# A nanobody on the helix, loop and strand of a Perkinsus protein

The surface in question ran from the end of a helix, through a short loop and into a strand. It belonged to a thiamine-binding protein domain-containing protein from Perkinsus, and the binder covering it was a nanobody. All the structures and binding effects here came from calculation, with nothing measured.

The target, possibly one domain of the full protein: MATAAAGAGRRGVLPTVLNLVARHTPAVRLIGVAPNYMRHFSTSEAKGPKPWGDAGNEWVLADVCIVPMGVGTSVSKYVSEVEKVLRGHPGVTTTLHGYGTNIEGQWSDVMAAVKAAHEVLHGMGCPRVSSSMRFGTRIDKHQTMQDKVDKVEKIIAAESAGSQGEK

The starting nanobody: QVQLVESGGGLVQAGGSLRLSCAASGIISSISSMGWYRQAPGKERELVAGIRLLDGTTYYADSVKGRFTISRDNAKNTVYLQMNSLKPEDTAVYYCAAQVYGINTKRYWGQGTQVTVSS

Predicted starting complex, target first:
Amino acid sequence: MATAAAGAGRRGVLPTVLNLVARHTPAVRLIGVAPNYMRHFSTSEAKGPKPWGDAGNEWVLADVCIVPMGVGTSVSKYVSEVEKVLRGHPGVTTTLHGYGTNIEGQWSDVMAAVKAAHEVLHGMGCPRVSSSMRFGTRIDKHQTMQDKVDKVEKIIAAESAGSQGEK
Amino acid sequence: QVQLVESGGGLVQAGGSLRLSCAASGIISSISSMGWYRQAPGKERELVAGIRLLDGTTYYADSVKGRFTISRDNAKNTVYLQMNSLKPEDTAVYYCAAQVYGINTKRYWGQGTQVTVSS
């Protein structure tokens, strides 16, 4: 009887970014992740819904890929300048990965950070900049990027420990 | 590794001014930005003003633009928030924050200082 693992499931429920019907989004997990780094002052209660805009809630989890165009073969310098701007942008936190940068914060801060990245590239002489961005918002609870990773890892660990009910 | 100490909060009447200060100490060579956040009861903590240390670029929330000014003293590793034309809506705990360079951004917080604007 595999009852313990079955209860840990989650629902990937957000069908489109523009759809107002919000659902849980599946999360990809990093291994062995420590507790939140939002620090002791932002100990977010995993309590009930926080309607959009209510109490100032406009939290965004996003992934962004910012591409300089028309700059020849020396792309890595432009990419490093973008990353420095994102890492130094007040109000957001970032995680560099192999296909882009995860970024999270309030809506206005996230969008300002992406804008600042475009500005630095144009200031370096890039005539065109193209960005791909996937982002999500939710009002049923507060969840950080790290929380998404932790949740998946916890489910995987629990399934390994109680696997298939070998009994 | 980064300690932040705020000062300058208090009670002030609407239309008044306050100046907050935040001194950074510890391992400060990797700080990438500093700023001020505020959190009113029942609301999310929000960025009020920030400075990117790479080039000194400043950022302000729309609600404080033109009234608040962030500045820094590099010699003392201190940032200031000059708050003018204060409104009751500015009442909150104000937190100094510093972000540190890295693959994962880390943010350090001060203890917070209360600002109360009475009408």

Residues are numbered sequentially, without an antibody scheme. The target's helix carried Lys84 to Gly88, its loop His89 to Val92, and its strand Thr93 to Leu96. A script chose the edits, and each design was built on the running best and compared with it.

## The end of the helix

Let's begin with Ser33Thr, in the binder's CDR1, where serine lay against the target's Gly88 and Pro90. The predicted effect was strongly negative. No reliable pose emerged, which suggests that this spot had little room for even an extra methyl group.

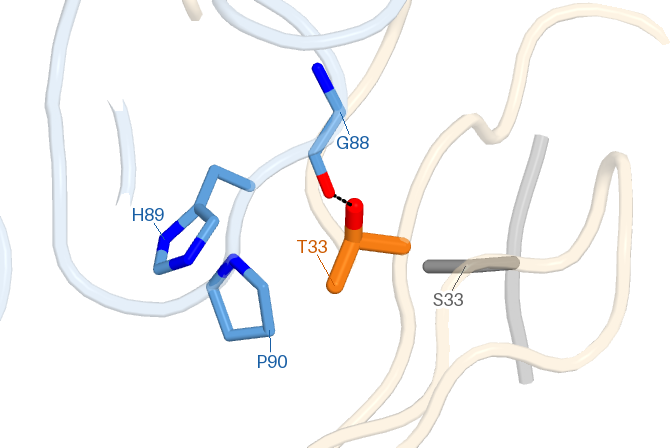
Ser33Thr near the target's Gly88, His89 and Pro90, with the old side chain gray, the new one orange and target residues blue. Here and below, any dashes link polar atoms that lie close in one sampled model; the text counts only contacts that most of the models share.

Tyr101Phe removed the hydroxyl from a CDR3 ring resting on the target's Arg87. It was predicted to be neutral, so tyrosine stayed. Phenylalanine touched both Lys84 and Arg87; presumably the ring, lying along their long side chains, mattered more than the hydroxyl.

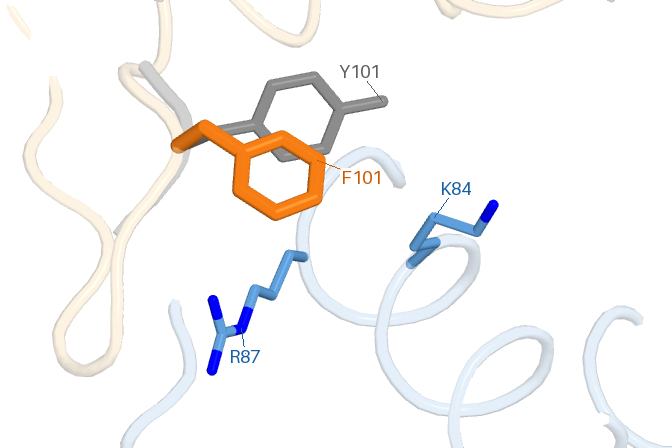
Tyr101Phe beside the target's Lys84 and Arg87.

## CDR3 along the strand

Asn104Gln lengthened a binder side chain that touched and hydrogen-bonded to the target's Thr95. This design was predicted to bind more tightly and became the running best. In a shifted pose, glutamine still lay against Thr95 but bonded instead to the target's Gln146. The extra methylene probably brought that partner within reach.

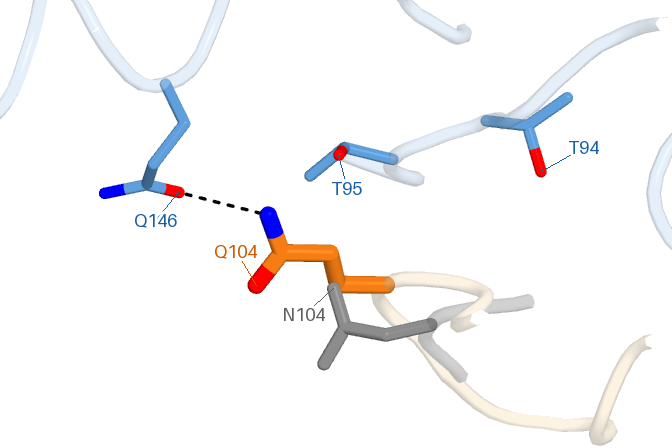
Asn104Gln with the target's Thr94, Thr95 and Gln146.

Next came Gly50Val, Tyr59Leu, Gly102Leu and Thr105Gln together. The binder's Gly50 grazed the target's Pro90, and Tyr59 covered His89 and Pro90, bonding to the histidine. Gly102 bonded through its backbone to Arg87, while Thr105 touched Arg87 and bonded to Thr94. The combination ranked far worse. It had no dependable pose; crowding was plausible, but no single edit could be blamed.

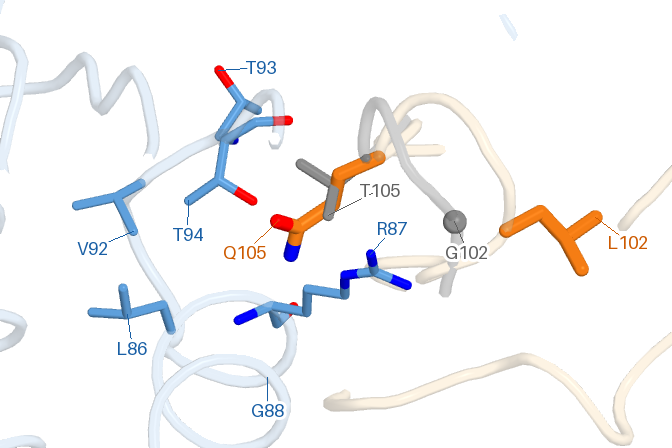
Thr105Gln and Gly102Leu, laid onto the earlier pose, near the target's Arg87 and Thr94.

Thr105Ser took just the methyl from that same threonine between the target's Arg87 and Thr94. The edit was predicted to destabilize the complex and was dropped. Serine kept the bonds to Thr94's backbone but lost the Arg87 contact as the pose moved, so the methyl probably supplied useful packing.

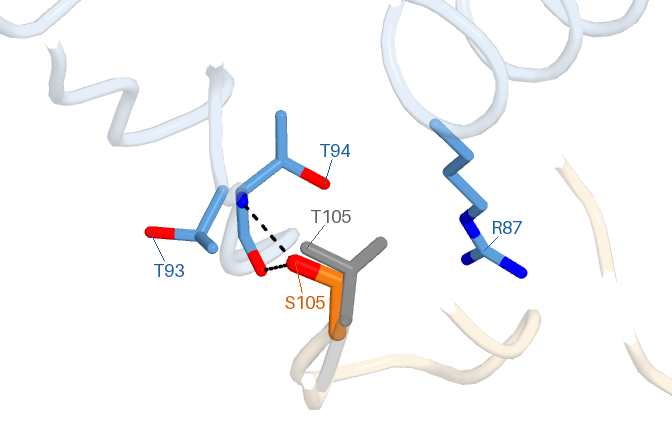
Thr105Ser among the target's Arg87, Thr93 and Thr94.

Now consider Ile103Pro. The binder's isoleucine leaned on the target's Leu96 and shared a backbone hydrogen bond with it. The ranking hardly moved, and isoleucine remained. Proline lost the packing but kept the bond, presumably through its carbonyl, since it has no amide hydrogen. Neighboring contacts rearranged, and the isoleucine side chain appeared dispensable.

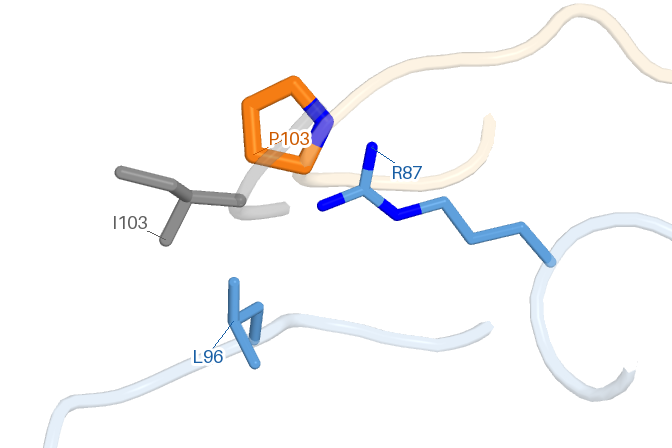
Ile103Pro with the target's Arg87 and Leu96.

Gly102Glu put an acidic side chain where the binder had only a backbone bond to the target's Arg87. The predicted effect was positive, making this the running best. The bond persisted and the pose shifted, with the binder's Gln99 gaining bonds to the backbone of His89 and Gly91 while losing one to Val92. Glutamate might have suited the nearby positive charge or restrained CDR3, but no salt bridge appeared to explain the gain.

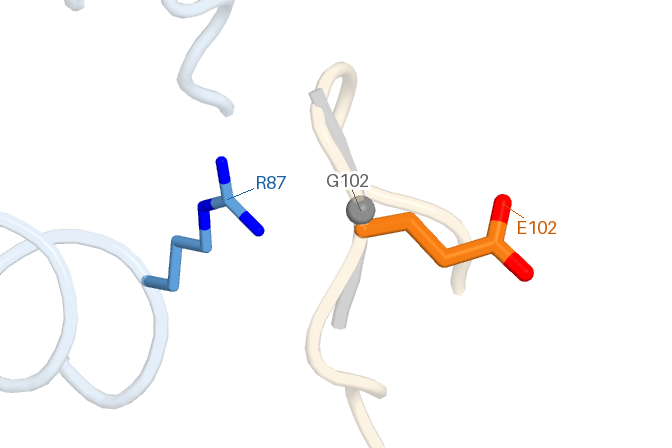
Gly102Glu beside the target's Arg87.

## Around Arg87 and Pro90

The next design combined Ser33Tyr, Tyr59Gly, Gln99His and Tyr101Met. The binder's Ser33 and Tyr59 flanked the target's Pro90, Gln99 bonded to the backbone of Arg87, His89 and Gly91, and Tyr101 lay on Lys84 and Arg87. The set was predicted to be strongly deleterious. No convincing pose was found. Tyrosine at 33 was a suspect, given the threonine result, though the other edits could also have contributed.

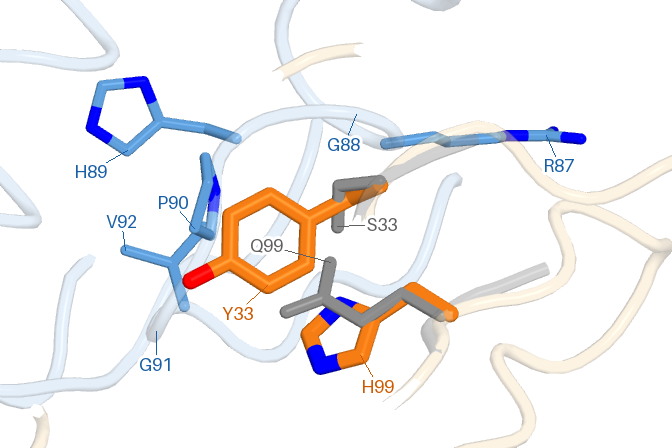
Gln99His and Ser33Tyr, laid onto the earlier pose, along the target's Arg87 to Val92.

Thr57Val, Tyr101Trp, Gln104Asn and Arg107Ile came as another group. The binder's Thr57 had no lasting contact, Tyr101 covered the target's Lys84 and Arg87, Gln104 reached Gln146, and Arg107 bonded to Thr93 and the Val92 backbone. Weaker binding was predicted, so none was kept. Tryptophan preserved the packing and added a backbone bond to Arg87, but asparagine returned to bonding with Thr95, and isoleucine merely touched Thr93. Losing the longer polar side chains probably outweighed any gain.

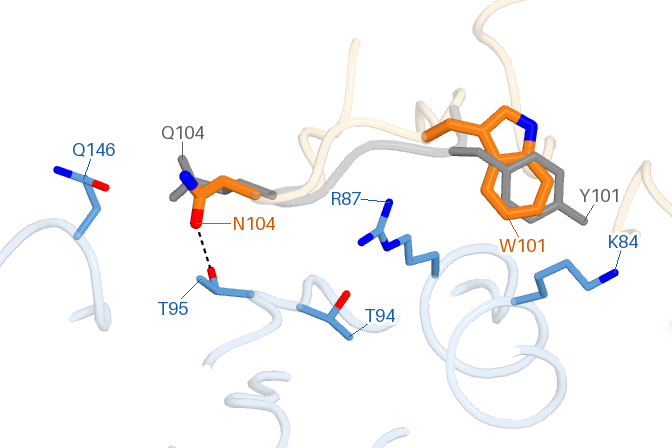
Gln104Asn and Tyr101Trp with the target's Lys84, Arg87, Thr95 and Gln146.

Ile103Pro then returned, this time beside Glu102, with isoleucine holding only its backbone bond to the target's Leu96. The predicted effect was again neutral, and the running best stood. Proline now just brushed Thr95, and Glu102 lost its bond to Arg87, but the binder's Tyr101 picked up Thr95 and the Leu96 backbone. The gains and losses apparently balanced.

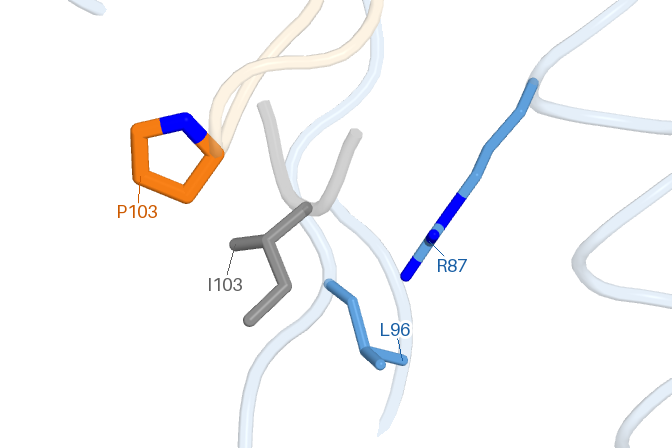
Ile103Pro, in the Glu102 design, near the target's Arg87 and Leu96.

Then came Ser32Glu, Glu102Asp, Ile103Val and Arg107Lys. The binder's Ser32 and Glu102 both bonded to the target's Arg87, Ile103 to Leu96, and Arg107 to Val92 and Thr93. Together the edits were predicted to destabilize the complex severely. Glu32 only rested on Arg87 and Gly88, valine skimmed the strand, and aspartate and lysine made no steady contact. All four positions lost their hydrogen bonds, a likely cause, even though three of the edits looked conservative.

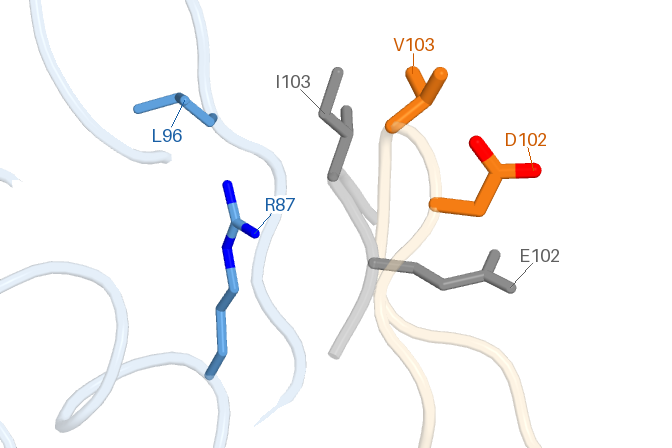
Ile103Val and Glu102Asp with the target's Arg87 and Leu96.

## CDR1 and CDR2 over the helix

Leu54Ile rebranched a CDR2 side chain that only grazed the target's Lys84 and Val85. The design ranked about level and was not adopted. Isoleucine settled against Lys84, but this contact at the rim seemed to be worth little.

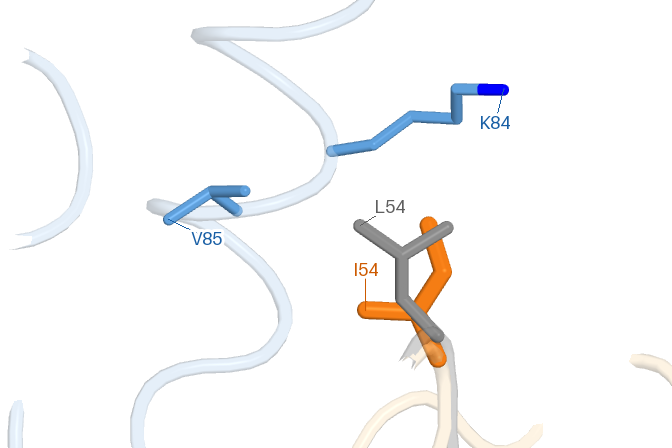
Leu54Ile beside the target's Lys84 and Val85.

Ser33Pro took us back to the binder's serine on the target's Gly88 and Pro90. Binding was predicted to be much weaker. Proline touched His89 as well, yet in the shifted pose the binder's Ser32 lost its bond to Arg87, and Gln99 lost those to Arg87 and His89, gaining only Val92. Like threonine, proline may have been too bulky close to the backbone. Notice that touching more residues did not make a better design.

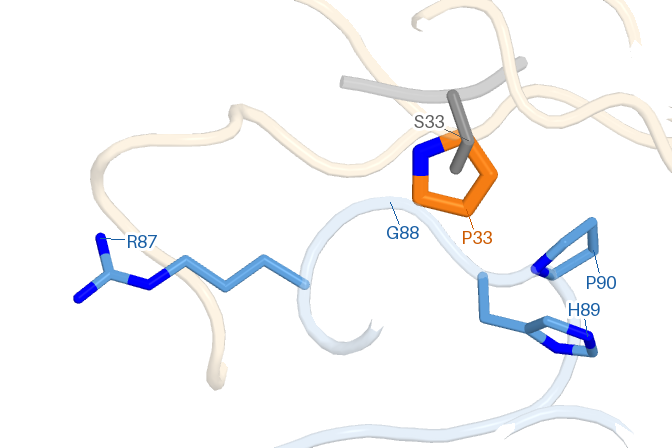
Ser33Pro against the target's Arg87, Gly88, His89 and Pro90.

## Where the loop meets the strand

Leu54Tyr, Tyr59Leu, Glu102Gln and Arg107Leu were applied together. The binder's Leu54 had skimmed the helix, Tyr59 had covered the target's His89 and Pro90, Glu102 had bonded to Arg87, and Arg107 to Val92 and Thr93. This design ranked far below the running best. It yielded no trustworthy pose. Leucine cannot reproduce the side-chain hydrogen bonds of Tyr59 or Arg107, which offered one possible reason.

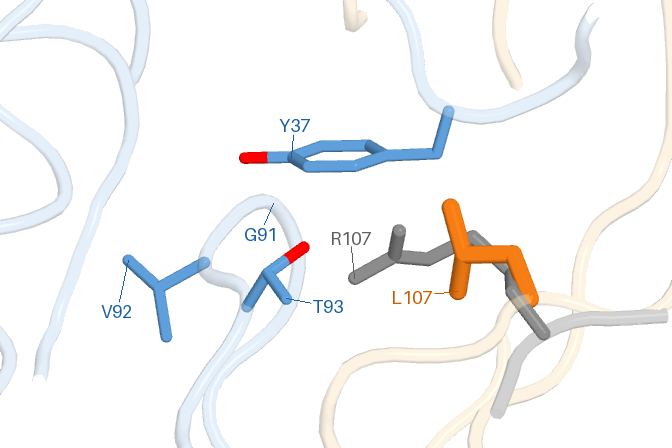
Arg107Leu, laid onto the earlier pose, near the target's Gly91, Val92 and Thr93.

Arg107Ile, on its own, replaced the binder's arginine that bonded to the target's Thr93 and Val92 backbone. It was predicted to be deleterious. Isoleucine lay against Thr93 with neither bond, and the binder's Thr105 lost a bond to Thr94. Despite some gains elsewhere, this polar patch seemed to prefer a long hydrogen-bond donor.

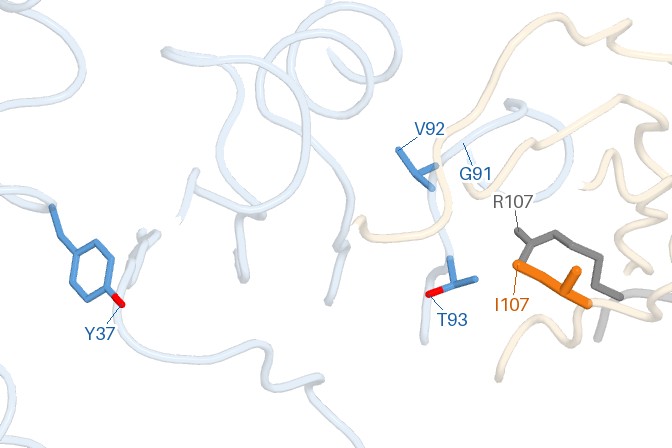
Arg107Ile with the target's Gly91, Val92 and Thr93.

Another design joined Leu54Ile, Ile103Thr, Gln104Asn and Arg107Ile. The original binder residues had, respectively, grazed the target's helix, bonded to Leu96, reached Gln146, and bonded to Val92 and Thr93. The predicted effect was sharply negative. Ile54 touched Lys84, and Thr103 kept the Leu96 bond and added packing, but the bonds to Gln146, Val92 and Thr93 disappeared. That fitted the single edits at 104 and 107, without explaining the full size of the drop.

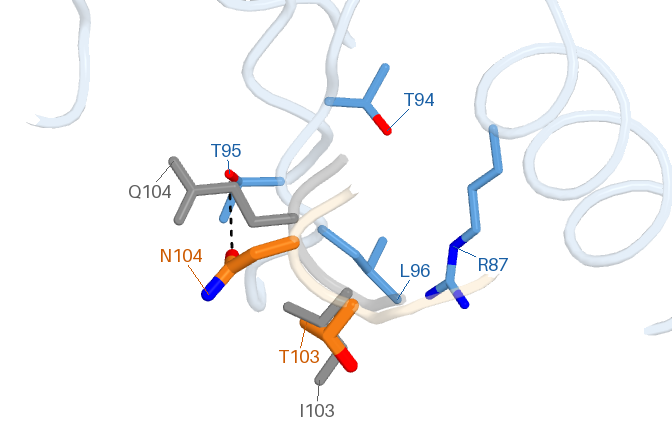
Gln104Asn and Ile103Thr, with the old binder laid onto the new pose, near the target's Thr94, Thr95 and Leu96.

Now take Met34Glu, Gln99Lys, Val100Lys and Ile103Pro. The binder's Met34 and Val100 had no steady target contact, Gln99 bonded to the backbone of Arg87, His89 and Gly91, and Ile103 to Leu96. The group was predicted to stabilize the complex and became the running best. Lys99 bonded to the backbone of Arg87, His89 and Val92, Pro103 kept the Leu96 bond, Glu34 brushed Pro90, and Lys100 stayed clear. As the pose shifted, the binder's Tyr37 and Arg107 gained bonds to Pro90's backbone, while Tyr59 lost its bond to His89. Lysine's positive charge plausibly suited the carbonyls at the helix end, but no design isolated its contribution.

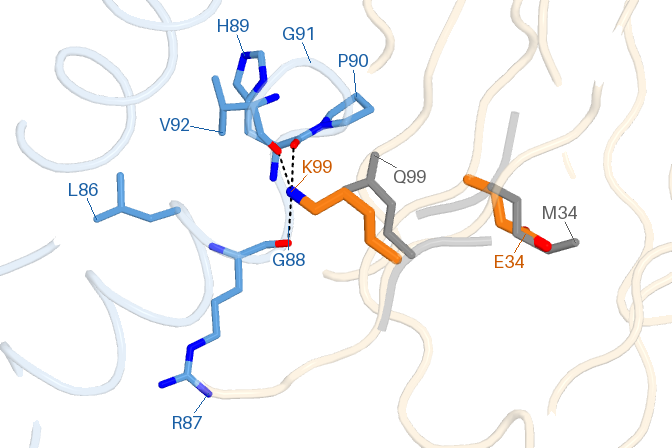
Gln99Lys and Met34Glu along the target's Leu86 to Val92.

## What this surface wants

That design was the overall best, carrying Met34Glu, Gln99Lys, Val100Lys, Gly102Glu, Ile103Pro and Asn104Gln. It ranked far better than the start, although its predicted interface was only moderately certain.

Its sequence: QVQLVESGGGLVQAGGSLRLSCAASGIISSISSEGWYRQAPGKERELVAGIRLLDGTTYYADSVKGRFTISRDNAKNTVYLQMNSLKPEDTAVYYCAAKKYEPQTKRYWGQGTQVTVSS

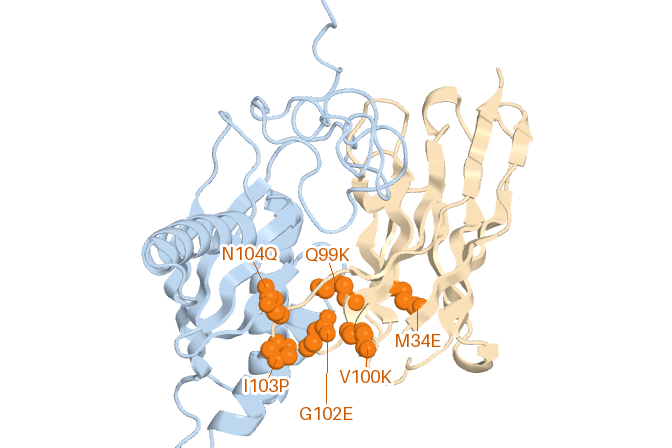
The whole final complex, with the target pale blue, the binder pale orange and the side chains that differ from the start as orange spheres.

The predictions favored a binder that hydrogen-bonded to the target's exposed backbone from Arg87 to Leu96, mostly through CDR3. That meant long donors at binder positions 99 and 107, lysine and arginine in the best design, along with threonine at 105 to pair with Thr94 and glutamine at 104 to reach Gln146. Glutamate was preferred to glycine at 102, for uncertain reasons. Serine at 33 fitted against Gly88 and Pro90, while Ser32 and Tyr59 held the helix end and loop, though neither was tested alone.

There was some freedom: tyrosine or phenylalanine at 101, isoleucine or proline at 103, and leucine or isoleucine at 54. The predictions argued against enlarging residue 33, trimming the side chains at 104 or 105, and trading the hydrogen bonds of Arg107 for a hydrophobic contact.